Mutating a minibinder against an IreB family protein

The target is a bacterial IreB family regulatory phosphoprotein.

Target sequence: MHEPTISFSIHEDKEQQLKEILTAVYDALRQKGYNPINQIVGYILSEDPTYITTHNNARALIRKIDRDELLQLLVKSYLND

Starting minibinder sequence: SNNAINAIKAAKARRSIRRQKDLLKLLDVKEKETEARIAKYAKMGGKAAKELARARRLKGRIQRLKKFIRRIIRQDKKLIKKLKALQ

Predicted structure:
């Protein structure tokens, strides 16, 4: 029997948008001297956008996305072969 | 008003908890399947060594995700408790 398929509800167009936003946010945080992983994890855990720098409009970008959709993207990516 | 805003935040946190619990259920299914594969491959030896290592790594990833998702649920519950204390 093949593995049960983990089903995710995110569309590929939204997936690409989220990846581009996450990359821009990561880069902005790094440029401001933060550990980007720590700040993004803080955002995911709290849904508090103030973890994300305003530099390069990264906070405005993170406000455009749904935290739960971002989490589904990350889980999908992490568990896909 | 503050009460209306807090009610919206609490409803959002409760929806997040439901979604994260559903994700945990899916990960539980995947973890049990992966444990069965590990047991199978451990008995096979030989050419199954590569499959065994891969399955063990996958199980570790699933376990780490479950821990992270449980942290999200704890933060949501803390928020709901904080909002109730402001009532």
């Amino acid at each position: 029997m093949h593995e049960p398929t983990i089903s995710f509800s995110i569309h590929e167009d939204k997936e690409q948008q989220l990846k581009e936003i996450l990359t821009a946010v990561y880069d902005a945080l790094r440029q401001k001297g933060y550990n980007p992983i720590n700040q993004i994890v803080g955002y995911i855990l709290s849904e508090d956008p103030t973890y994300i720098t305003t530099h390069n409009n990264a906070r405005a970008l993170i406000r455009k996305i749904d935290r739960d959709e971002l989490l589904q993207l990350l889980v999908k990516s992490y568990l896909n072969d | 008003s503050n009460n209306a805003i807090n009610a919206i935040k609490a409803a959002k946190a409760r929806r997040s908890i439901r979604r994260q619990k559903d994700l945990l259920k899916l990960l539980d299914v995947k973890e049990k399947e992966t444990e069965a594969r590990i047991a199978k491959y451990a008995k096979m030896g030989g050419k199954a060594a590569k499959e065994l290592a891969r399955a063990r790594r996958l199980k570790g990833r699933i376990q780490r995700l479950k821990k992270f998702i449980r942290r999200i649920i704890r933060q949501d519950k803390k928020l709901i408790k904080k909002l109730k204390a402001l009532q």

Every structure and every gain or loss in binding described here is a computational prediction, and none has been checked by experiment.

1. What happens when the binder's second helix takes the mutation R64->K? Prediction: The mutant ranks about level with the starting design, which remains the best design so far. R64 hydrogen-bonds to target Y78, whereas the shorter lysine only grazes that ring. Binder I72 also loses its contact with target I44. The hydrogen bond therefore seems to contribute little.

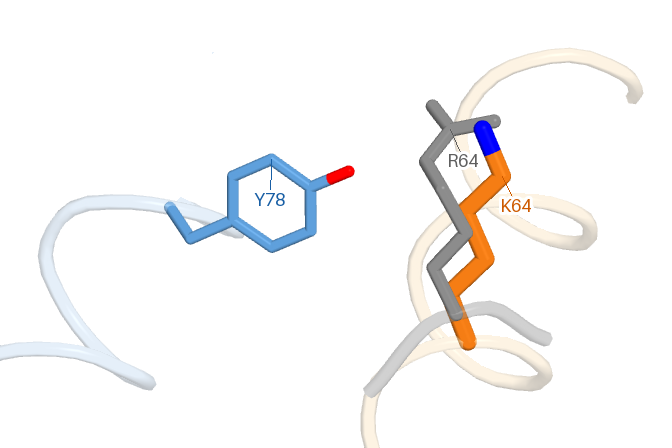
R64->K beside target Y78, with the old side chain in gray, the new one in orange and the target in blue, as in all the close-ups. In every panel, a dashed line is a polar contact in that particular model; the text follows the consensus of the predictions, so the two can differ.

2. How does I72->M, farther along the same helix, fare? Prediction: It is computed to be roughly neutral and is not kept. I72 rests against target I44, L45 and L71. The flexible methionine keeps these partners and also reaches target R67, but binder Q20 loses its hydrogen bond to target D68, and binder F68 leaves target L71. Gains and losses may simply cancel.

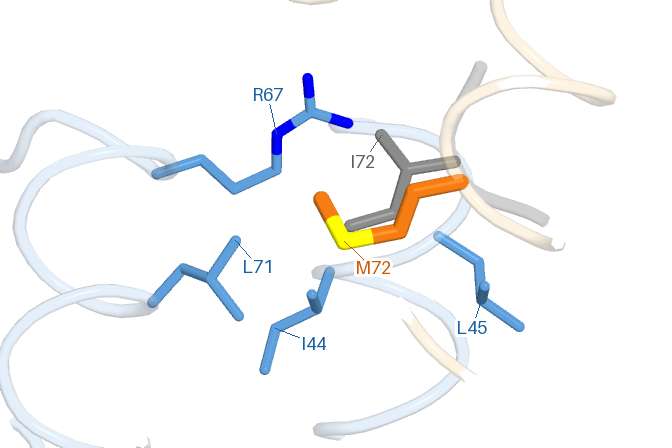
I72->M with target I44, L45, R67 and L71.

3. What does F68->I do in the binder's second helix? Prediction: This mutation is expected to hurt, so phenylalanine stays. Its ring covers a hydrophobic patch formed by target V41, I44, L45 and L71. The mutant cannot be placed reliably on the target, leaving its contacts unknown. Isoleucine is also nonpolar, but is probably too short to cover the same surface.

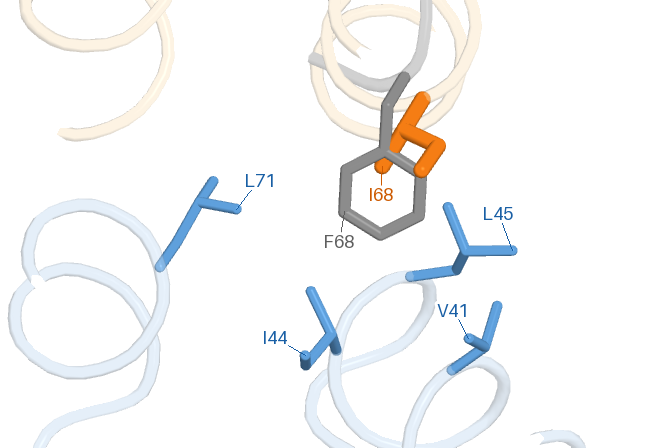
F68->I with target V41, I44, L45 and L71.

4. What is the effect of L27->K in the binder's first helix? Prediction: The mutant ranks lower and is set aside. L27 makes only glancing contact with target L79, and the lysine version yields no dependable model of the complex. So light a contact hardly explains the loss, although a charge may be unwelcome beside this nonpolar surface.

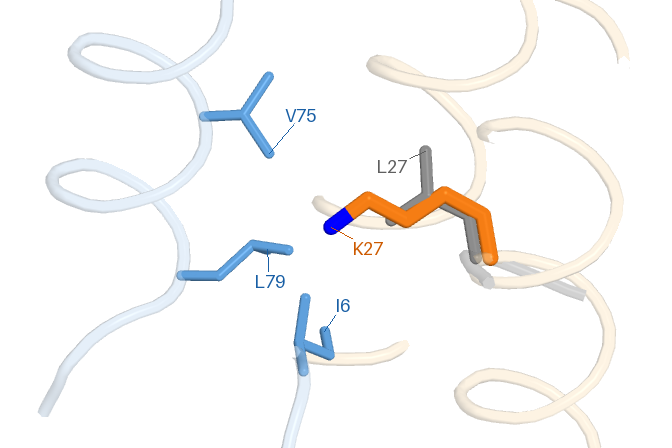
L27->K, overlaid on the earlier design's pose, with target I6, V75 and L79.

5. What about L27->Y at the same position? Prediction: Tyrosine is also computed to be unfavorable, and L27 is retained. Again the binding arrangement is uncertain, so what replaces the light touch on target L79 is unknown. Lysine and tyrosine are both longer and more polar than leucine, which suggests that the site prefers a compact hydrophobic side chain.

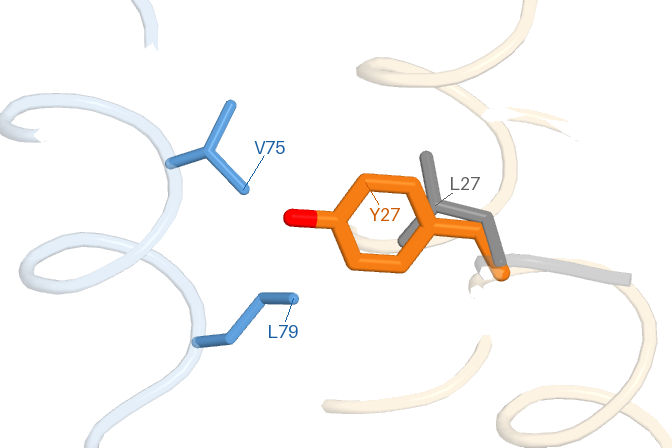
L27->Y with target V75 and L79.

6. How does K30->M, about a turn farther along the first helix, compare? Prediction: The ranking is essentially unchanged, and the mutation is not adopted. K30 has no stable partner on the target in the starting design. The methionine mutant has no trustworthy placement, so the contacts cannot say why removing the charge makes so little difference.

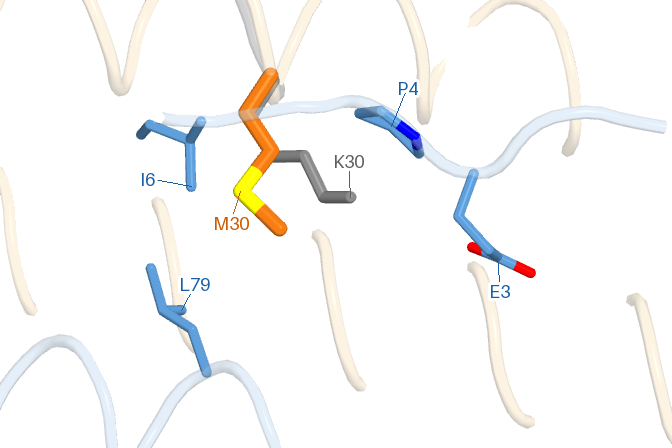
K30->M with target E3, P4, I6 and L79.

7. What follows from L65->K in the binder's second helix? Prediction: The change is expected to hurt, and the starting design stands. L65 nestles against target V75, Y78 and L79, while the mutant's position on the target is unresolved. A lysine among those side chains would probably have to shed water with no opposite charge to compensate.

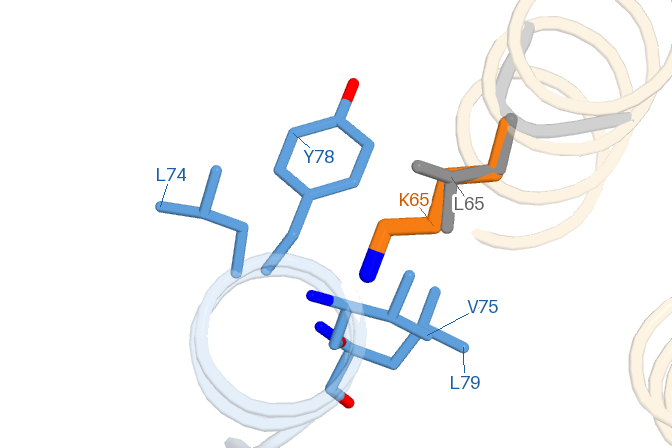
L65->K, overlaid on the earlier design's pose, with target L74, V75, Y78 and L79.

8. What happens with Q20->E/I62->P/Q75->K, spread over both binder helices? Prediction: This mutant ranks far higher and becomes the best design so far. In the first helix, Q20 hydrogen-bonds to target D68; E20 instead forms a salt bridge with target R67, despite lying near the like charge of D68. In the second, P62 gives up the isoleucine's packing against target L79, and K75 only brushes target L45, where glutamine packs.

Elsewhere, binder K12 gains salt bridges to target D66 and D68 while approaching the positive target R67. The binder loses the R19 salt bridge to target D68, the R64 hydrogen bond to target Y78 and the F68 contact with target L71. Better charge pairing may contribute, but this mutant alone cannot assign credit to any one mutation.

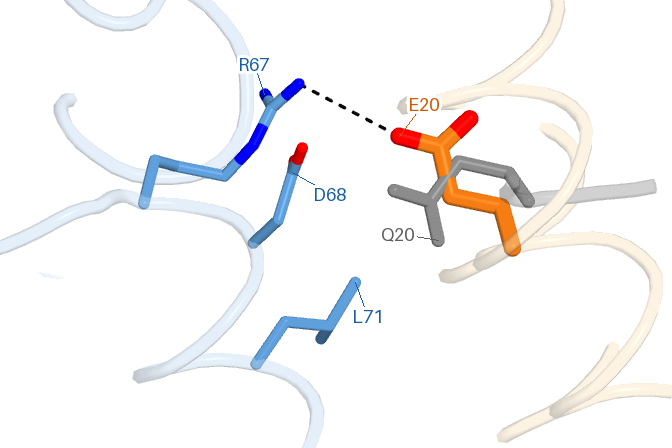
Q20->E with target R67, D68 and L71.

9. How does R19->K in the binder's first helix perform? Prediction: It is computed to be unfavorable and is dropped. In the best design so far, R19 forms a salt bridge with target D66, lies against D68 and hydrogen-bonds to Q72. Lysine keeps only the D68 contact, though binder I72 gains packing with target L45. The charge is the same, so arginine's reach and its broad hydrogen-bonding group probably make the difference.

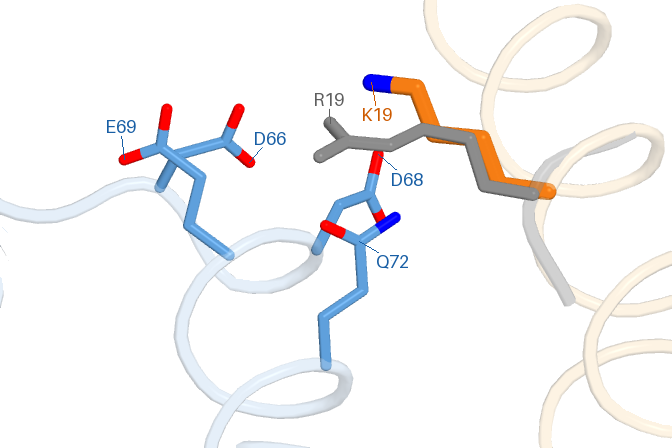
R19->K with target D66, D68, E69 and Q72.

10. What does K40->A do in the binder's first helix? Prediction: The mutation is expected to help and is carried forward. Neither lysine nor alanine makes lasting contact with the target here. Binder I72 gains packing with target L45, while binder R19 trades its links to target D66 and D68 and its hydrogen bond to Q72 for simple packing against Q72. These shifts do not clearly explain the gain; alanine may steady the helix.

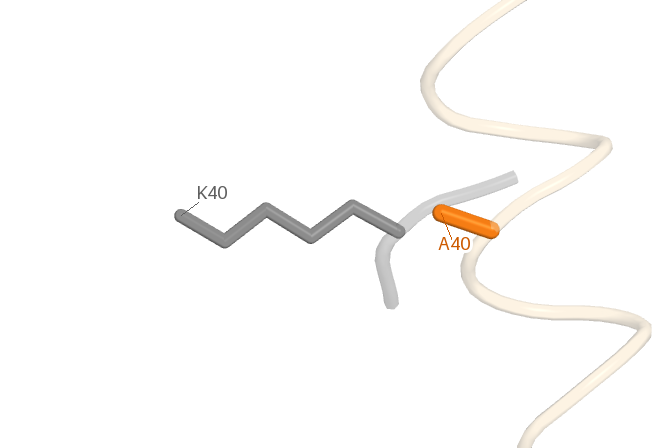
K40->A, with no target residue near enough to be drawn.

11. What comes of the charge reversal R61->E in the binder's second helix? Prediction: The mutant ranks higher and takes over as the best design so far. R61 lies against target Y78, and glutamate keeps that packing while adding a hydrogen bond to it. Binder L27 also gains contact with target V75. A carboxylate is a good acceptor for a tyrosine hydroxyl, which may account for the improvement.

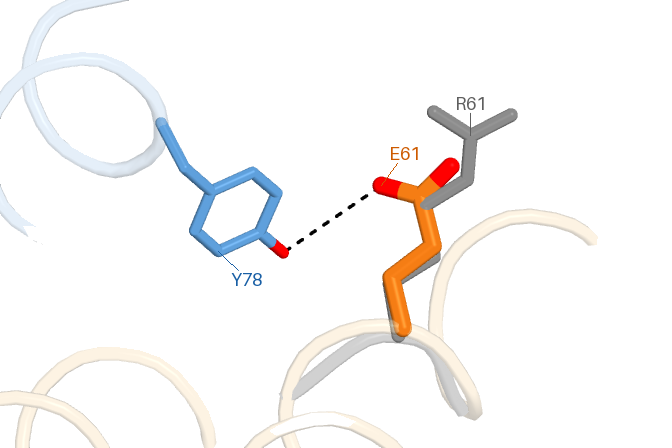
R61->E with target Y78.

12. How does the design respond to E20->Y in the binder's first helix? Prediction: This is computed to be strongly unfavorable, so E20 stays. Tyrosine hydrogen-bonds to target R67 and D68 and packs against L71, but cannot reproduce the glutamate's salt bridge to R67. Binder K12 also loses its bridge to target D66, and binder L23 and L27 lose packing with target L71 and V75, respectively. The new contacts apparently cannot make up for the missing charge.

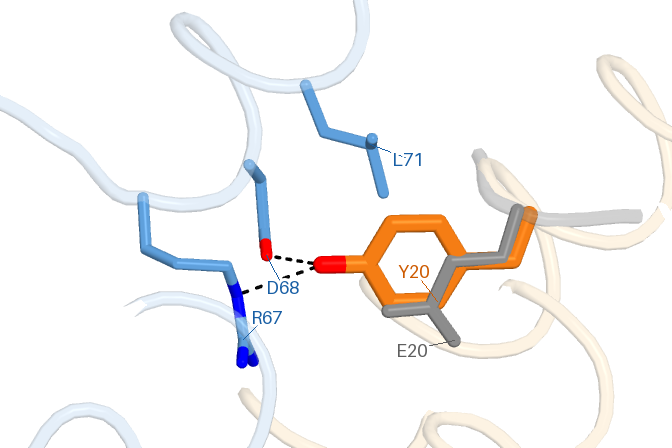
E20->Y with target R67, D68 and L71.

13. What if E61->R/P62->I/K75->Q restores the starting residues in the binder's second helix? Prediction: The mutant ranks far lower and is discarded. R61 still packs against target Y78 but lacks the hydrogen bond. Position 62 exchanges a faint contact with target Y78 for one with L79, and Q75 only skims target L45, against which K75 now packs.

Binder K12 loses its bridges to target D66 and D68, which pair with binder R19, and binder L26 picks up target I6. Since E20 and A40 are still present, they seem insufficient alone, though the separate costs of the reversions cannot be told apart here.

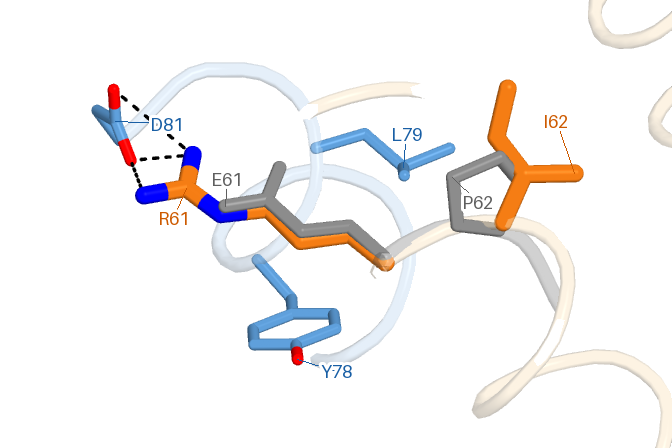
E61->R/P62->I, with the old binder overlaid on the new pose, beside target Y78, L79 and D81.

14. Where does E20->I in the first helix leave the binder? Prediction: It is expected to hurt greatly and is not kept. Isoleucine packs against target L71 in place of the salt bridge to R67. Binder K12 loses its bridges to target D66 and D68, although binder R19 gains one to D66. As with tyrosine, extra packing seems a poor substitute for a negative charge at this position.

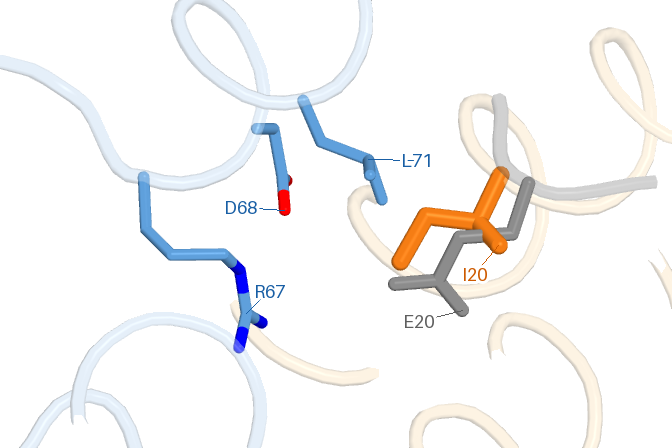
E20->I with target R67, D68 and L71.

15. What is the result of K12->Y in the binder's first helix? Prediction: The mutant ranks lower, and lysine is retained. K12 forms salt bridges with target E47, D66 and D68, whereas tyrosine finds no consistent partner. Binder R15 steps in to pair with target D66 and D68, and binder R19 with D68, but binder S16 loses its hydrogen bond to D68. This acidic cluster appears to favor a positive side chain at position 12, even with target R67 nearby.

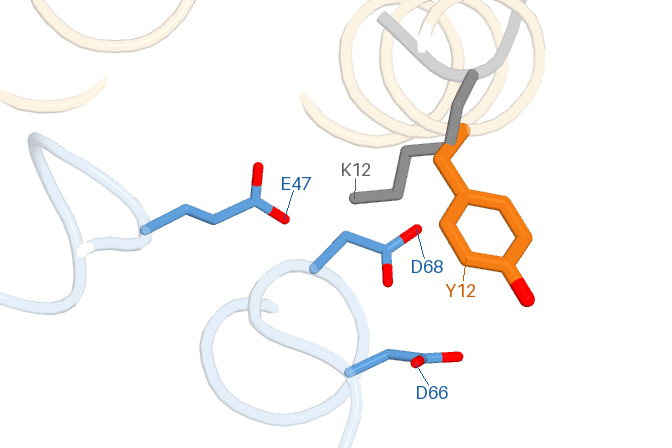
K12->Y with target E47, D66 and D68.

16. What does P62->I do on its own in the binder's second helix? Prediction: It is computed to be highly unfavorable, so proline stays. P62 scarcely meets target Y78, while isoleucine packs against L79. However, binder L26 loses target L79, and binder L27 and L65 both lose target Y78; binder R19 gains a bridge to target D66. Proline often bends a helix, and here it may shape the binder so that other side chains fit better. Isoleucine's bulk could also displace them.

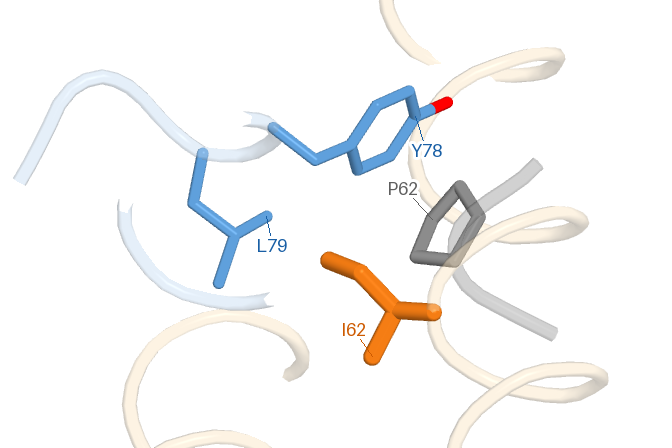
P62->I with target Y78 and L79.

17. How does K12->N/S16->R/K30->L in the binder's first helix turn out? Prediction: The combination is expected to hurt substantially and is not adopted. In the best design so far, K12 pairs with target E47, D66 and D68, S16 hydrogen-bonds to target D68, and K30 leans on target L79. No reliable arrangement emerges for the mutant. Losing the charge at position 12 may contribute, as K12->Y suggests, but the blame cannot be divided among the mutations.

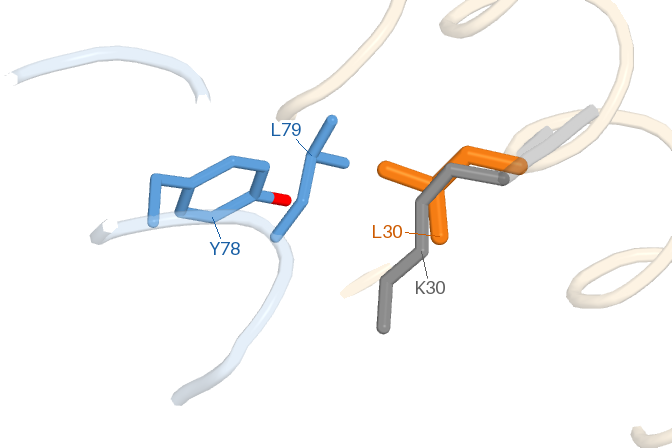
K30->L, overlaid on the earlier design's pose, with target Y78 and L79.

Which design ranks highest overall? It is mutant 11, which carries Q20->E/K40->A/R61->E/I62->P/Q75->K. It ranks far above the starting design, and its interface is predicted with confidence.

Final sequence: SNNAINAIKAAKARRSIRREKDLLKLLDVKEKETEARIAAYAKMGGKAAKELARARRLKGEPQRLKKFIRRIIRKDKKLIKKLKALQ

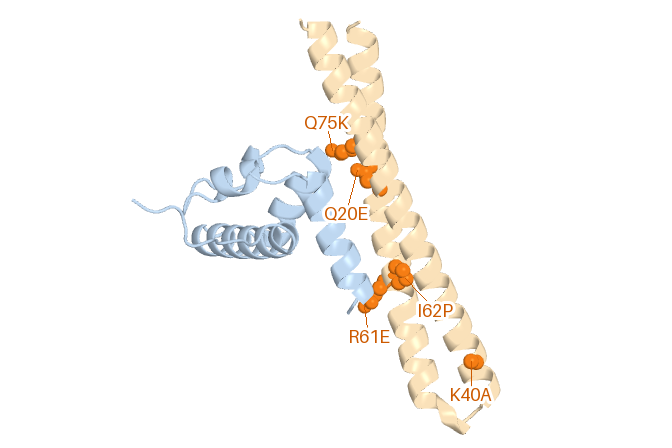
The whole final complex, with the target in pale blue, the binder in pale orange and the side chains that differ from the start as orange spheres.

What does this target want from a binder? Around its charged patch, the predictions favor complementary charges: binder K12 facing target E47, D66 and D68, and binder E20 and D76 facing target R67. Binder S16 adds a hydrogen bond to target D68, and arginine is preferred to lysine at binder position 19.

On the target's helices, the models favor nonpolar packing. Binder F68 covers target V41, I44 and L45, supported by binder I72, where methionine does about as well, and by R71 and K75. Binder L23, L26, L27, K30 and L65 line the target surface from L71 to L79, and binder E61 hydrogen-bonds to target Y78. Proline at binder position 62 and alanine at 40 are also favored, probably for indirect reasons.

The predictions argue against replacing the binder's charges at 12 and 20, shrinking F68 to isoleucine, putting lysine at 27 or 65 or tyrosine at 27, and restoring isoleucine at 62.